A tyrosine stood on a helical face of the putative vacuolar sorting protein 28 from Babesia, in a site that combined nonpolar side chains with a cluster of glutamates. This protein was the target of a 74-residue, three-helix minibinder.

Target sequence: MTELTGQSETLNELNVDRLANVYSLLQALEHLEDSFISGYVTEKEYAEECNELLSLCQILEEATPNVFEALAKEYNVKCPLALNRLRKGTPGVQNNSIQKNKSNDAYLMFELSEQFITLVDALKLGCNSVEEIYPLIHDLVTSLNCLDKTMDKCNENNVVSSAIEKLGKWDTLLKNMAAYDKLQENELRQMALDTETIYGSFKIHLRTQV

Starting binder, the first lead: FQLLVEYYRSLGDPELEFMLAILELVDKFSQALKRSGASSKEEIERVIKRLTKEFAEDWKEAIRRLRERRRRRQ

Folding the sequences together gives this model.
């Protein structure tokens, strides 16, 4: 019940990115399914990419269960092939373990992006209690630590290390506080600034390494 | 999605061309929806319908890139 409420409610500016992500993945999957059924792409081409799209969709459904069906119903989006594929959870062909390795890297980066947005959204909505914020910070730090272990592929950078240091301080602070404790306004502003600065640094760093 | 796009570009892997194309369209759609200023349910639905029509050819182009990857492999 409560997880379905967000699907029907008014969206604020911060939720536009999530709406766009959900809708765009639906469109991508619908077009890929249609291309496979029509014979435009081969079974191998379809299976590899379908698995990748399904992995991204799974990340979004983890955050908001049934979000794809809810969005399609709410905004009258016609995507029967995509919705059917999501219900099955697998492509119509055999899985490939090589694709799952690539999906793990993509999964981590996508999950990290969603976690940044979720934290920023919570802060903008006025969340100020430890019980609301600590899980978001902790998830983000956990994901950054996982990324740090695999950063050799990106020619190493201290952007991840700096992010872990800054957000780790917040994680430690909140860990020692009671669930009903509330952060002060200046602390919330600093946390938001830290989060947005780190997100921007990731974008700049990756862009400049090209 | 923006971090994911930048990460995939940094790898330079030609086998990621389709996913890059898809993710770039996701970002492009997100920016277009933001620029629309739509905030109500009815406004968002209208914008979504308009953008679906505008981006239809772009999605087909991404699928074409997937087929071109097959030719390069052979």
């Amino acid at each position: 019940m409560t997880e379905l409420t967000g699907q029907s409610e008014t969206l604020n500016e911060l939720n536009v990115d999530r709406l766009a992500n959900v809708y765009s993945l639906l469109q991508a999957l619908e077009h890929l399914e249609d291309s496979f059924i029509s014979g435009y792409v081969t079974e191998k081409e379809y299976a590899e990419e379908c698995n990748e799209l399904l992995s991204l969709c799974q990340i979004l459904e983890e955050a908001t269960p049934n979000v794809f069906e809810a969005l399609a119903k709410e905004y009258n989006v016609k995507c029967p092939l995509a919705l059917n594929r999501l219900r099955k959870g697998t492509p119509g062909v055999q899985n490939n373990s090589i694709q799952k390795n690539k999906s793990n890297d993509a999964y981590l980066m996508f999950e990290l992006s969603e976690q940044f947005i979720t934290l920023v959204d919570a802060l903008k909505l006025g969340c100020n209690s430890v019980e609301e914020i600590y899980p978001l910070i902790h998830d983000l730090v956990t994901s950054l630590n996982c990324l740090d272990k695999t950063m050799d592929k990106c020619n190493e950078n201290n952007v991840v290390s700096s992010a872990i240091e800054k957000l780790g301080k917040w994680d430690t602070l909140l860990k020692n506080m009671a669930a009903y404790d509330k952060l002060q306004e200046n602390e919330l502003r600093q946390m938001a600034l830290d989060t947005e600065t780190i997100y921007g640094s990731f974008k700049i760093h990756l862009r400049t390494q090209v | 999605f923006q971090l994911l796009v930048e990460y995939y570009r940094s790898l330079g892997d030609p086998e990621l061309e389709f996913m890059l194309a898809i993710l770039e369209l996701v970002d492009k759609f997100s920016q277009a929806l933001k620029r629309s200023g739509a905030s109500s349910k009815e406004e968002i639905e209208r914008v979504i319908k308009r953008l679906t029509k505008e981006f239809a050819e772009d999605w087909k182009e991404a699928i074409r890139r997937l087929r071109e990857r097959r030719r390069r492999r052979q």

All structures and binding changes described here were computed predictions, not measurements.

## Mutant 1

With L4->I, I44->L and R67->Y included, the binder was predicted to fall far short of the current lead. Originally, L4 met target A106, I44 met target L19 and Y75, and R67 hydrogen-bonded to target Y40. The mutant could not be placed reliably, leaving the cause unresolved.

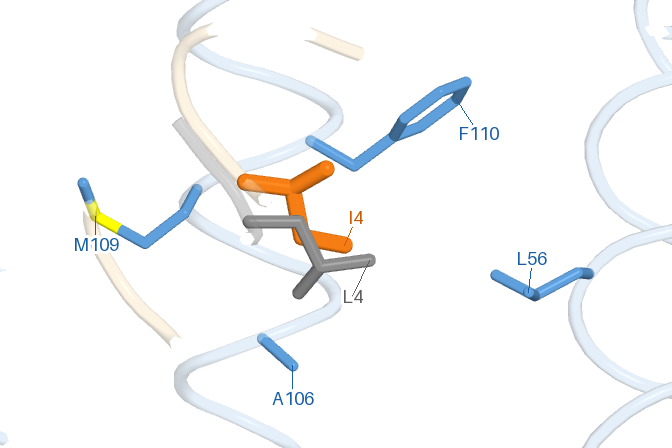
L4->I near target L56, A106 and F110, with the old side chain gray, the new orange and target residues blue. Each close-up shows one of several predicted models, with close polar atoms joined by dashes; the discussion ignores those that don't recur across predictions.

## Mutant 2

The F29->I, I48->M mutant was expected to bind more tightly and became the current lead. In helix 2, I29 kept target Y23 and exchanged A20 for S24. In helix 3, M48 retained target Y23 and Y75 while adding L71 and a backbone hydrogen bond to Y23. Flexible methionine may have suited this nonpolar patch, but neither replacement was tested alone.

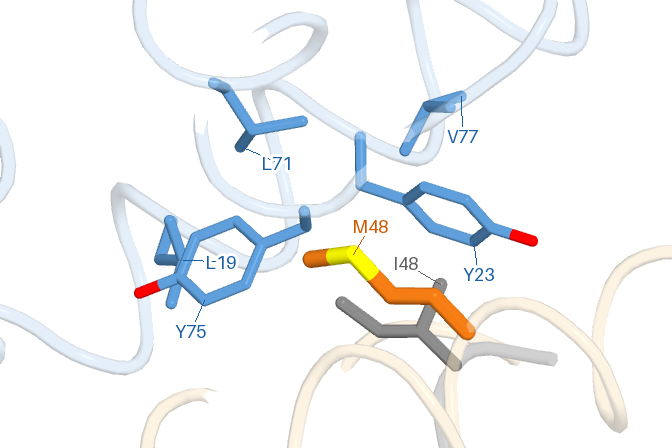
I48->M among target Y23, L71 and Y75.

## Mutant 3

M19->R and L25->I rendered the binder stronger in prediction, and both helix 2 replacements were kept. R19 gave up methionine's contact with target L53 but formed salt bridges with target E49 and E52. Binder position 25 made no persistent contact before or after, so charge complementarity seemed the likelier explanation.

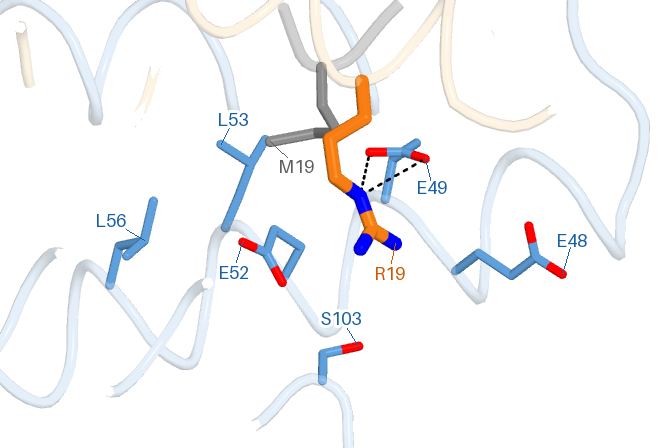
M19->R beside target E49, E52 and L53.

## Mutant 4

The binder bearing L33->F and M48->I was modelled to hold about as well as the current lead, which was retained. F33 added target V16, while I48 traded target L71 for V77. Either the effects offset each other or both positions tolerated different hydrophobic shapes.

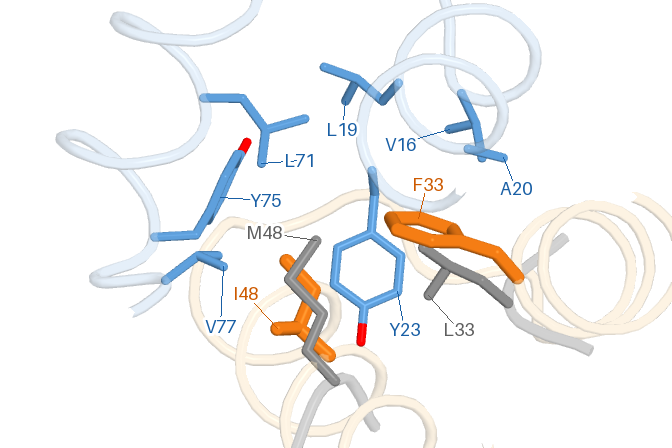
M48->I and L33->F with target V16, Y23, L71 and V77.

## Mutant 5

In the L4->A, T52->D mutant, predicted recognition was far poorer than in the current lead. Shortening loop residue 4 removed its packing against target L56, A106 and F110. D52 kept its hydrogen bonds to target Y23 and added one to Q27. Lost packing or the cost of partly burying a carboxylate could have been responsible.

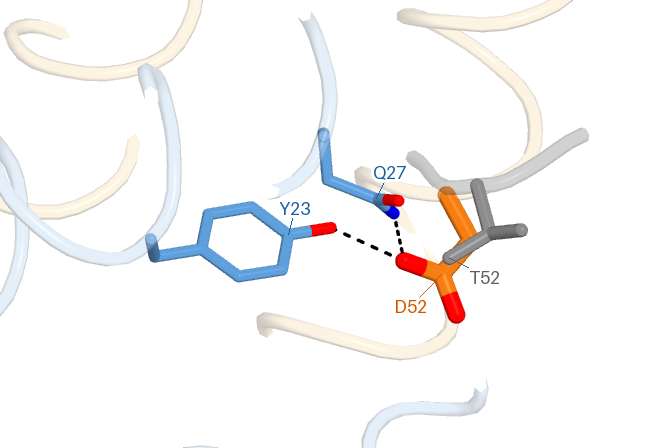
T52->D beside target Y23 and Q27.

## Mutant 6

For L4->M with K41->G, computed affinity was similar, and the current lead stood. M4 preserved leucine's contacts and added target Y107. G41 lost a salt bridge to target E74, suggesting that this ion pair was dispensable or its loss compensated.

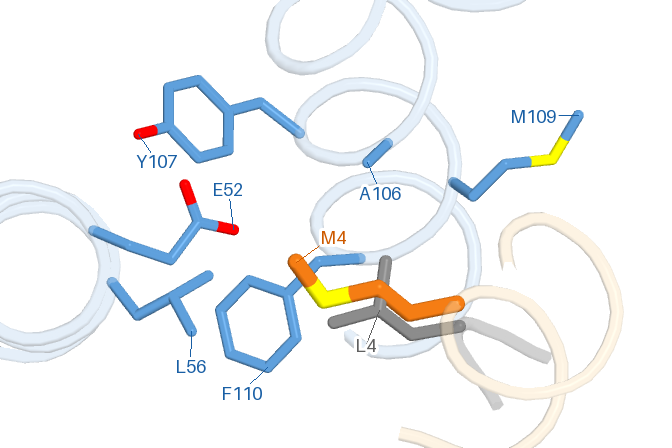
L4->M among target L56, A106, Y107 and F110.

## Mutant 7

With I63->V and R67->K included, predicted binding tracked the current lead closely, and neither was adopted. Late in helix 3, V63 still rested against target Y40, whereas K67 only grazed it. This region apparently tolerated smaller residues of similar chemistry.

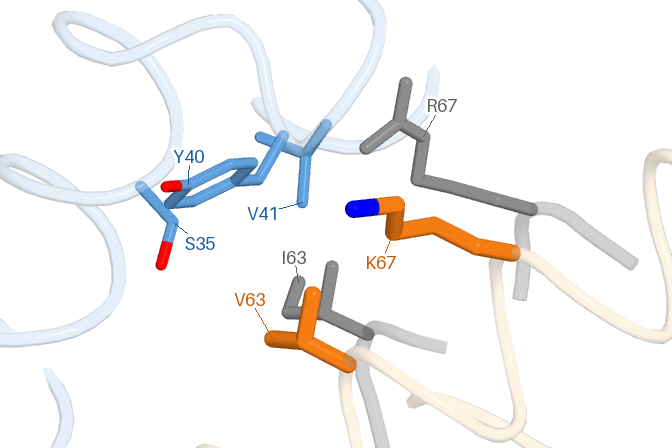
I63->V and R67->K around target Y40.

## Mutant 8

The Y7->V, E45->Y, W59->F mutant was expected to bind far less tightly than the current lead. In helix 1, V7 lost a hydrogen bond to target D105. In helix 3, F59 still met target H31 and L32 but lacked the indole nitrogen that had bonded to S35. Binder position 45 stayed against target Y75. Either missing hydrogen bond may have contributed.

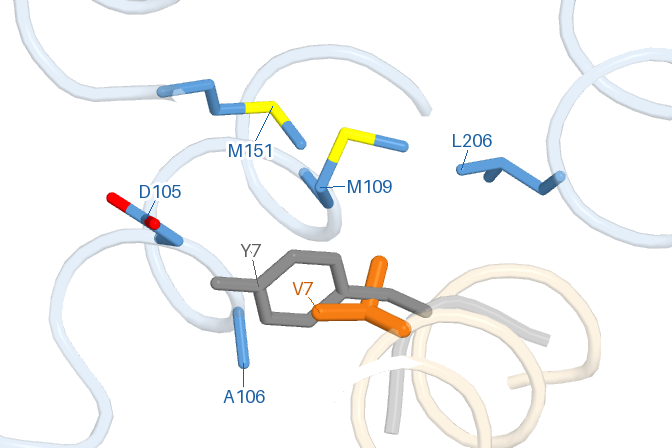
Y7->V near target D105, A106, M109 and L206.

## Mutant 9

F55->L and A56->K rendered the binder weaker than the current lead in prediction. L55 kept target Q27 and H31 but lost A28, while K56 pressed against target H31, which alanine had scarcely reached. Removing a broad aromatic surface or adding a nearby charge may have outweighed contacts gained elsewhere.

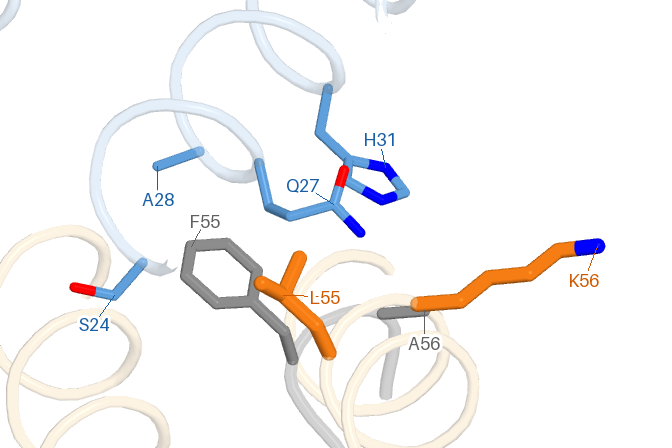
F55->L and A56->K facing target Q27, A28 and H31.

## Mutant 10

The binder bearing Q2->R, R19->M and A62->L was modelled to hold less well than the current lead. Neither R2 nor L62 engaged the target consistently. M19 regained target L53 but surrendered both salt bridges, again suggesting that arginine suited these glutamates better than methionine.

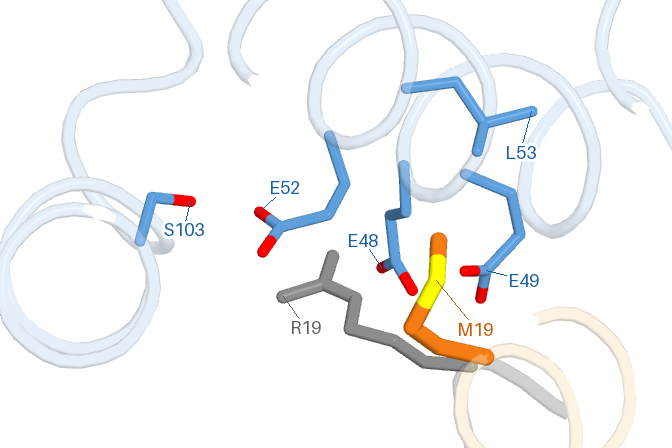
R19->M beside target E49, E52 and L53.

## Mutant 11

In the R19->I, S30->K, R70->H mutant, predicted recognition roughly equalled that of the current lead, which remained. I19 packed against target E52 and L56, K30 lost serine's hydrogen bonds but reached target D17, and H70 lost the salt bridge to target E45. The salt bridges of R19 were thus dispensable in this combination, perhaps because new packing compensated.

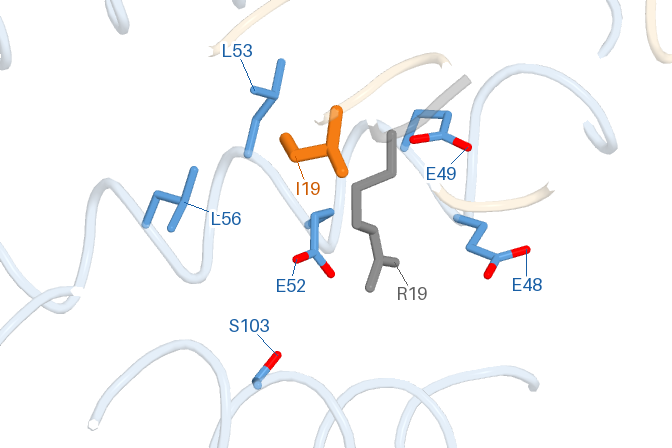
R19->I near target E49, E52 and L56.

## Mutant 12

For L3->F, L4->P and V26->M together, computed affinity was higher, making this the current lead. The binder's N-terminal loop rearranged: residue 3 left target M109, F202, K203 and L206 for N21, L25 and L56, and F1 gained target L56, I59 and L60. P4 made no lasting contact, although its rigidity may have favored the new arrangement. In helix 2, M26 kept target S24 and extended to L25, A28 and L53. Fuller coverage of this largely nonpolar surface plausibly explained the joint gain.

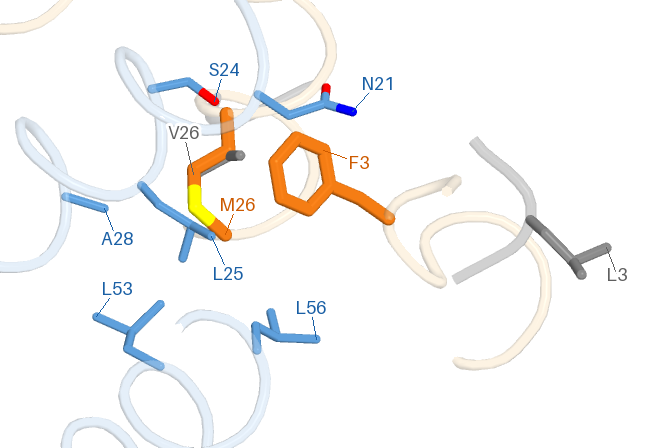
L3->F and V26->M with target N21, L25, A28, L53 and L56, the old binder superposed on the new pose.

## Mutant 13

With S30->W and I44->V included, the binder was predicted to stay about level with the current lead, which was kept. W30 exchanged a hydrogen bond to target N21 for one to the D17 backbone, and V44 still met target Y75. Both positions appeared to accommodate a change in size.

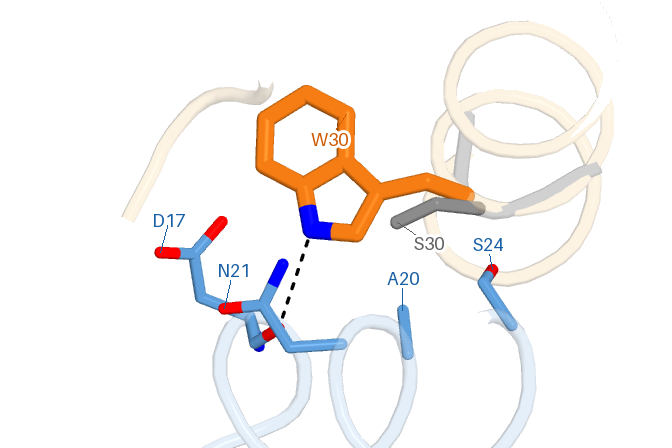
S30->W near target D17, A20 and N21, the old binder superposed on the new pose.

## Mutant 14

The W59->G, L66->G mutant was expected to bind far less tightly than the current lead. G59 lost target L32 and S35 and only brushed H31, while G66 no longer rested on target E45. Besides removing this packing, two glycines may have destabilized helix 3.

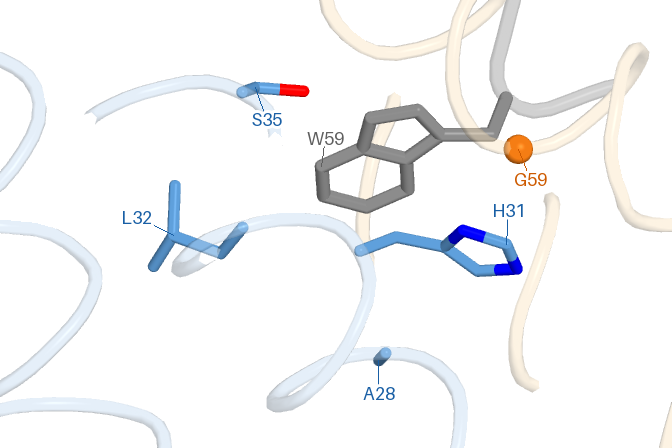
W59->G opposite target H31, L32 and S35.

## Mutant 15

K34->T and A38->Q rendered the binder far weaker than the current lead in prediction. K34 had lain against target D17 and A20 and hydrogen-bonded to N21, while loop residue A38 had skimmed target V16. No dependable pose emerged, so the new contacts could not be assessed.

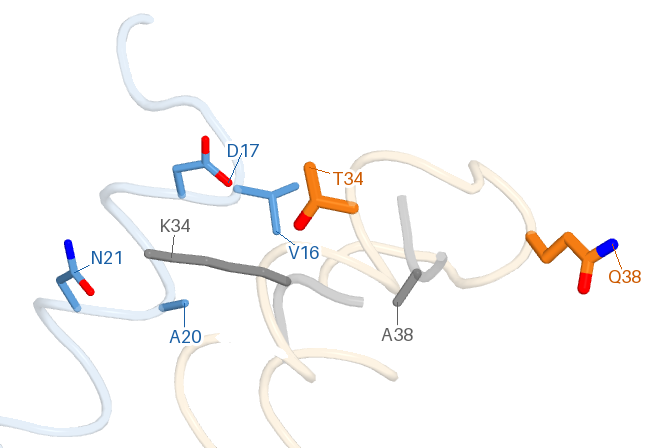
K34->T and A38->Q near target V16, D17, A20 and N21, the mutant superposed on the earlier pose.

## Mutant 16

The binder bearing F18->Y and I44->E was modelled to hold far less well than the current lead. The pose shifted, and Y18 kept target E49 but lost V41. E44 hydrogen-bonded to target Y75 yet brought a charge against nonpolar target L19. Added polarity at either position may have been costly.

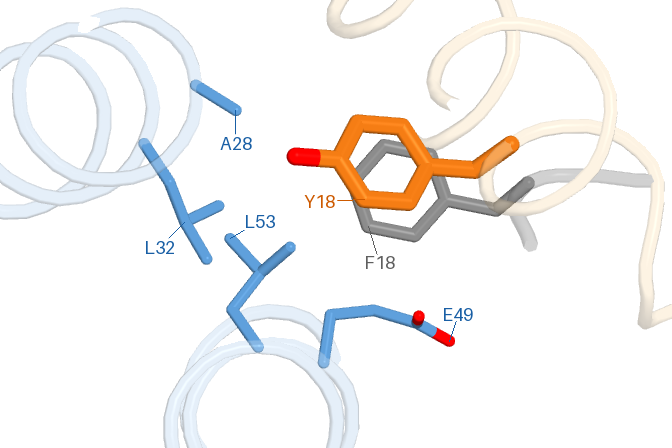
F18->Y near target L32, E49 and L53, the old binder superposed on the new pose.

## What the predictions favored

Mutant 12 was the best design, with predicted binding far above that of the start. It carried L3->F, L4->P, M19->R, L25->I, V26->M, F29->I and I48->M.

Final sequence: FQFPVEYYRSLGDPELEFRLAILEIMDKISQALKRSGASSKEEIERVMKRLTKEFAEDWKEAIRRLRERRRRRQ

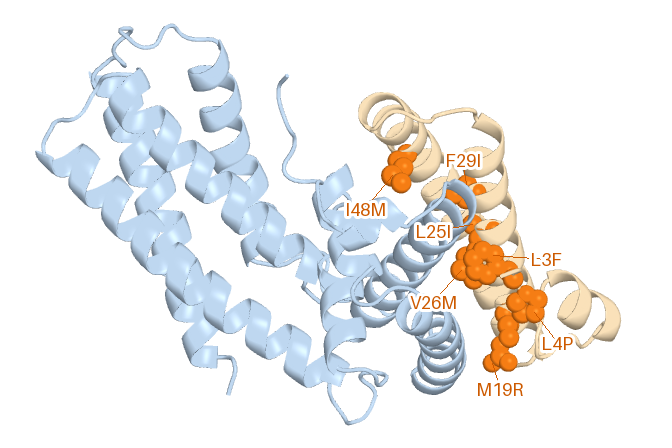
The final complex, with the target pale blue, the binder pale orange and replaced side chains as orange spheres.

Because replacements always came in groups, individual preferences remained inferences. The predictions favored large hydrophobic residues at binder positions 1, 3 and 26, covering target L25, L53 and L56, and nonpolar residues at 29, 33, 44 and 48 around target Y23 and Y75. They also favored keeping aromatic F18, F55 and W59, along with the hydrogen bonds of K34 and T52. Facing target E49 and E52, arginine at binder position 19 was preferred to methionine, though isoleucine was tolerated in one combination. Binder positions 30, 41, 63 and 70 appeared permissive. The changes to avoid, on this evidence, were shrinking residues 34, 55, 59 or 66, placing acids at 44 or 52, and introducing paired glycines into helix 3.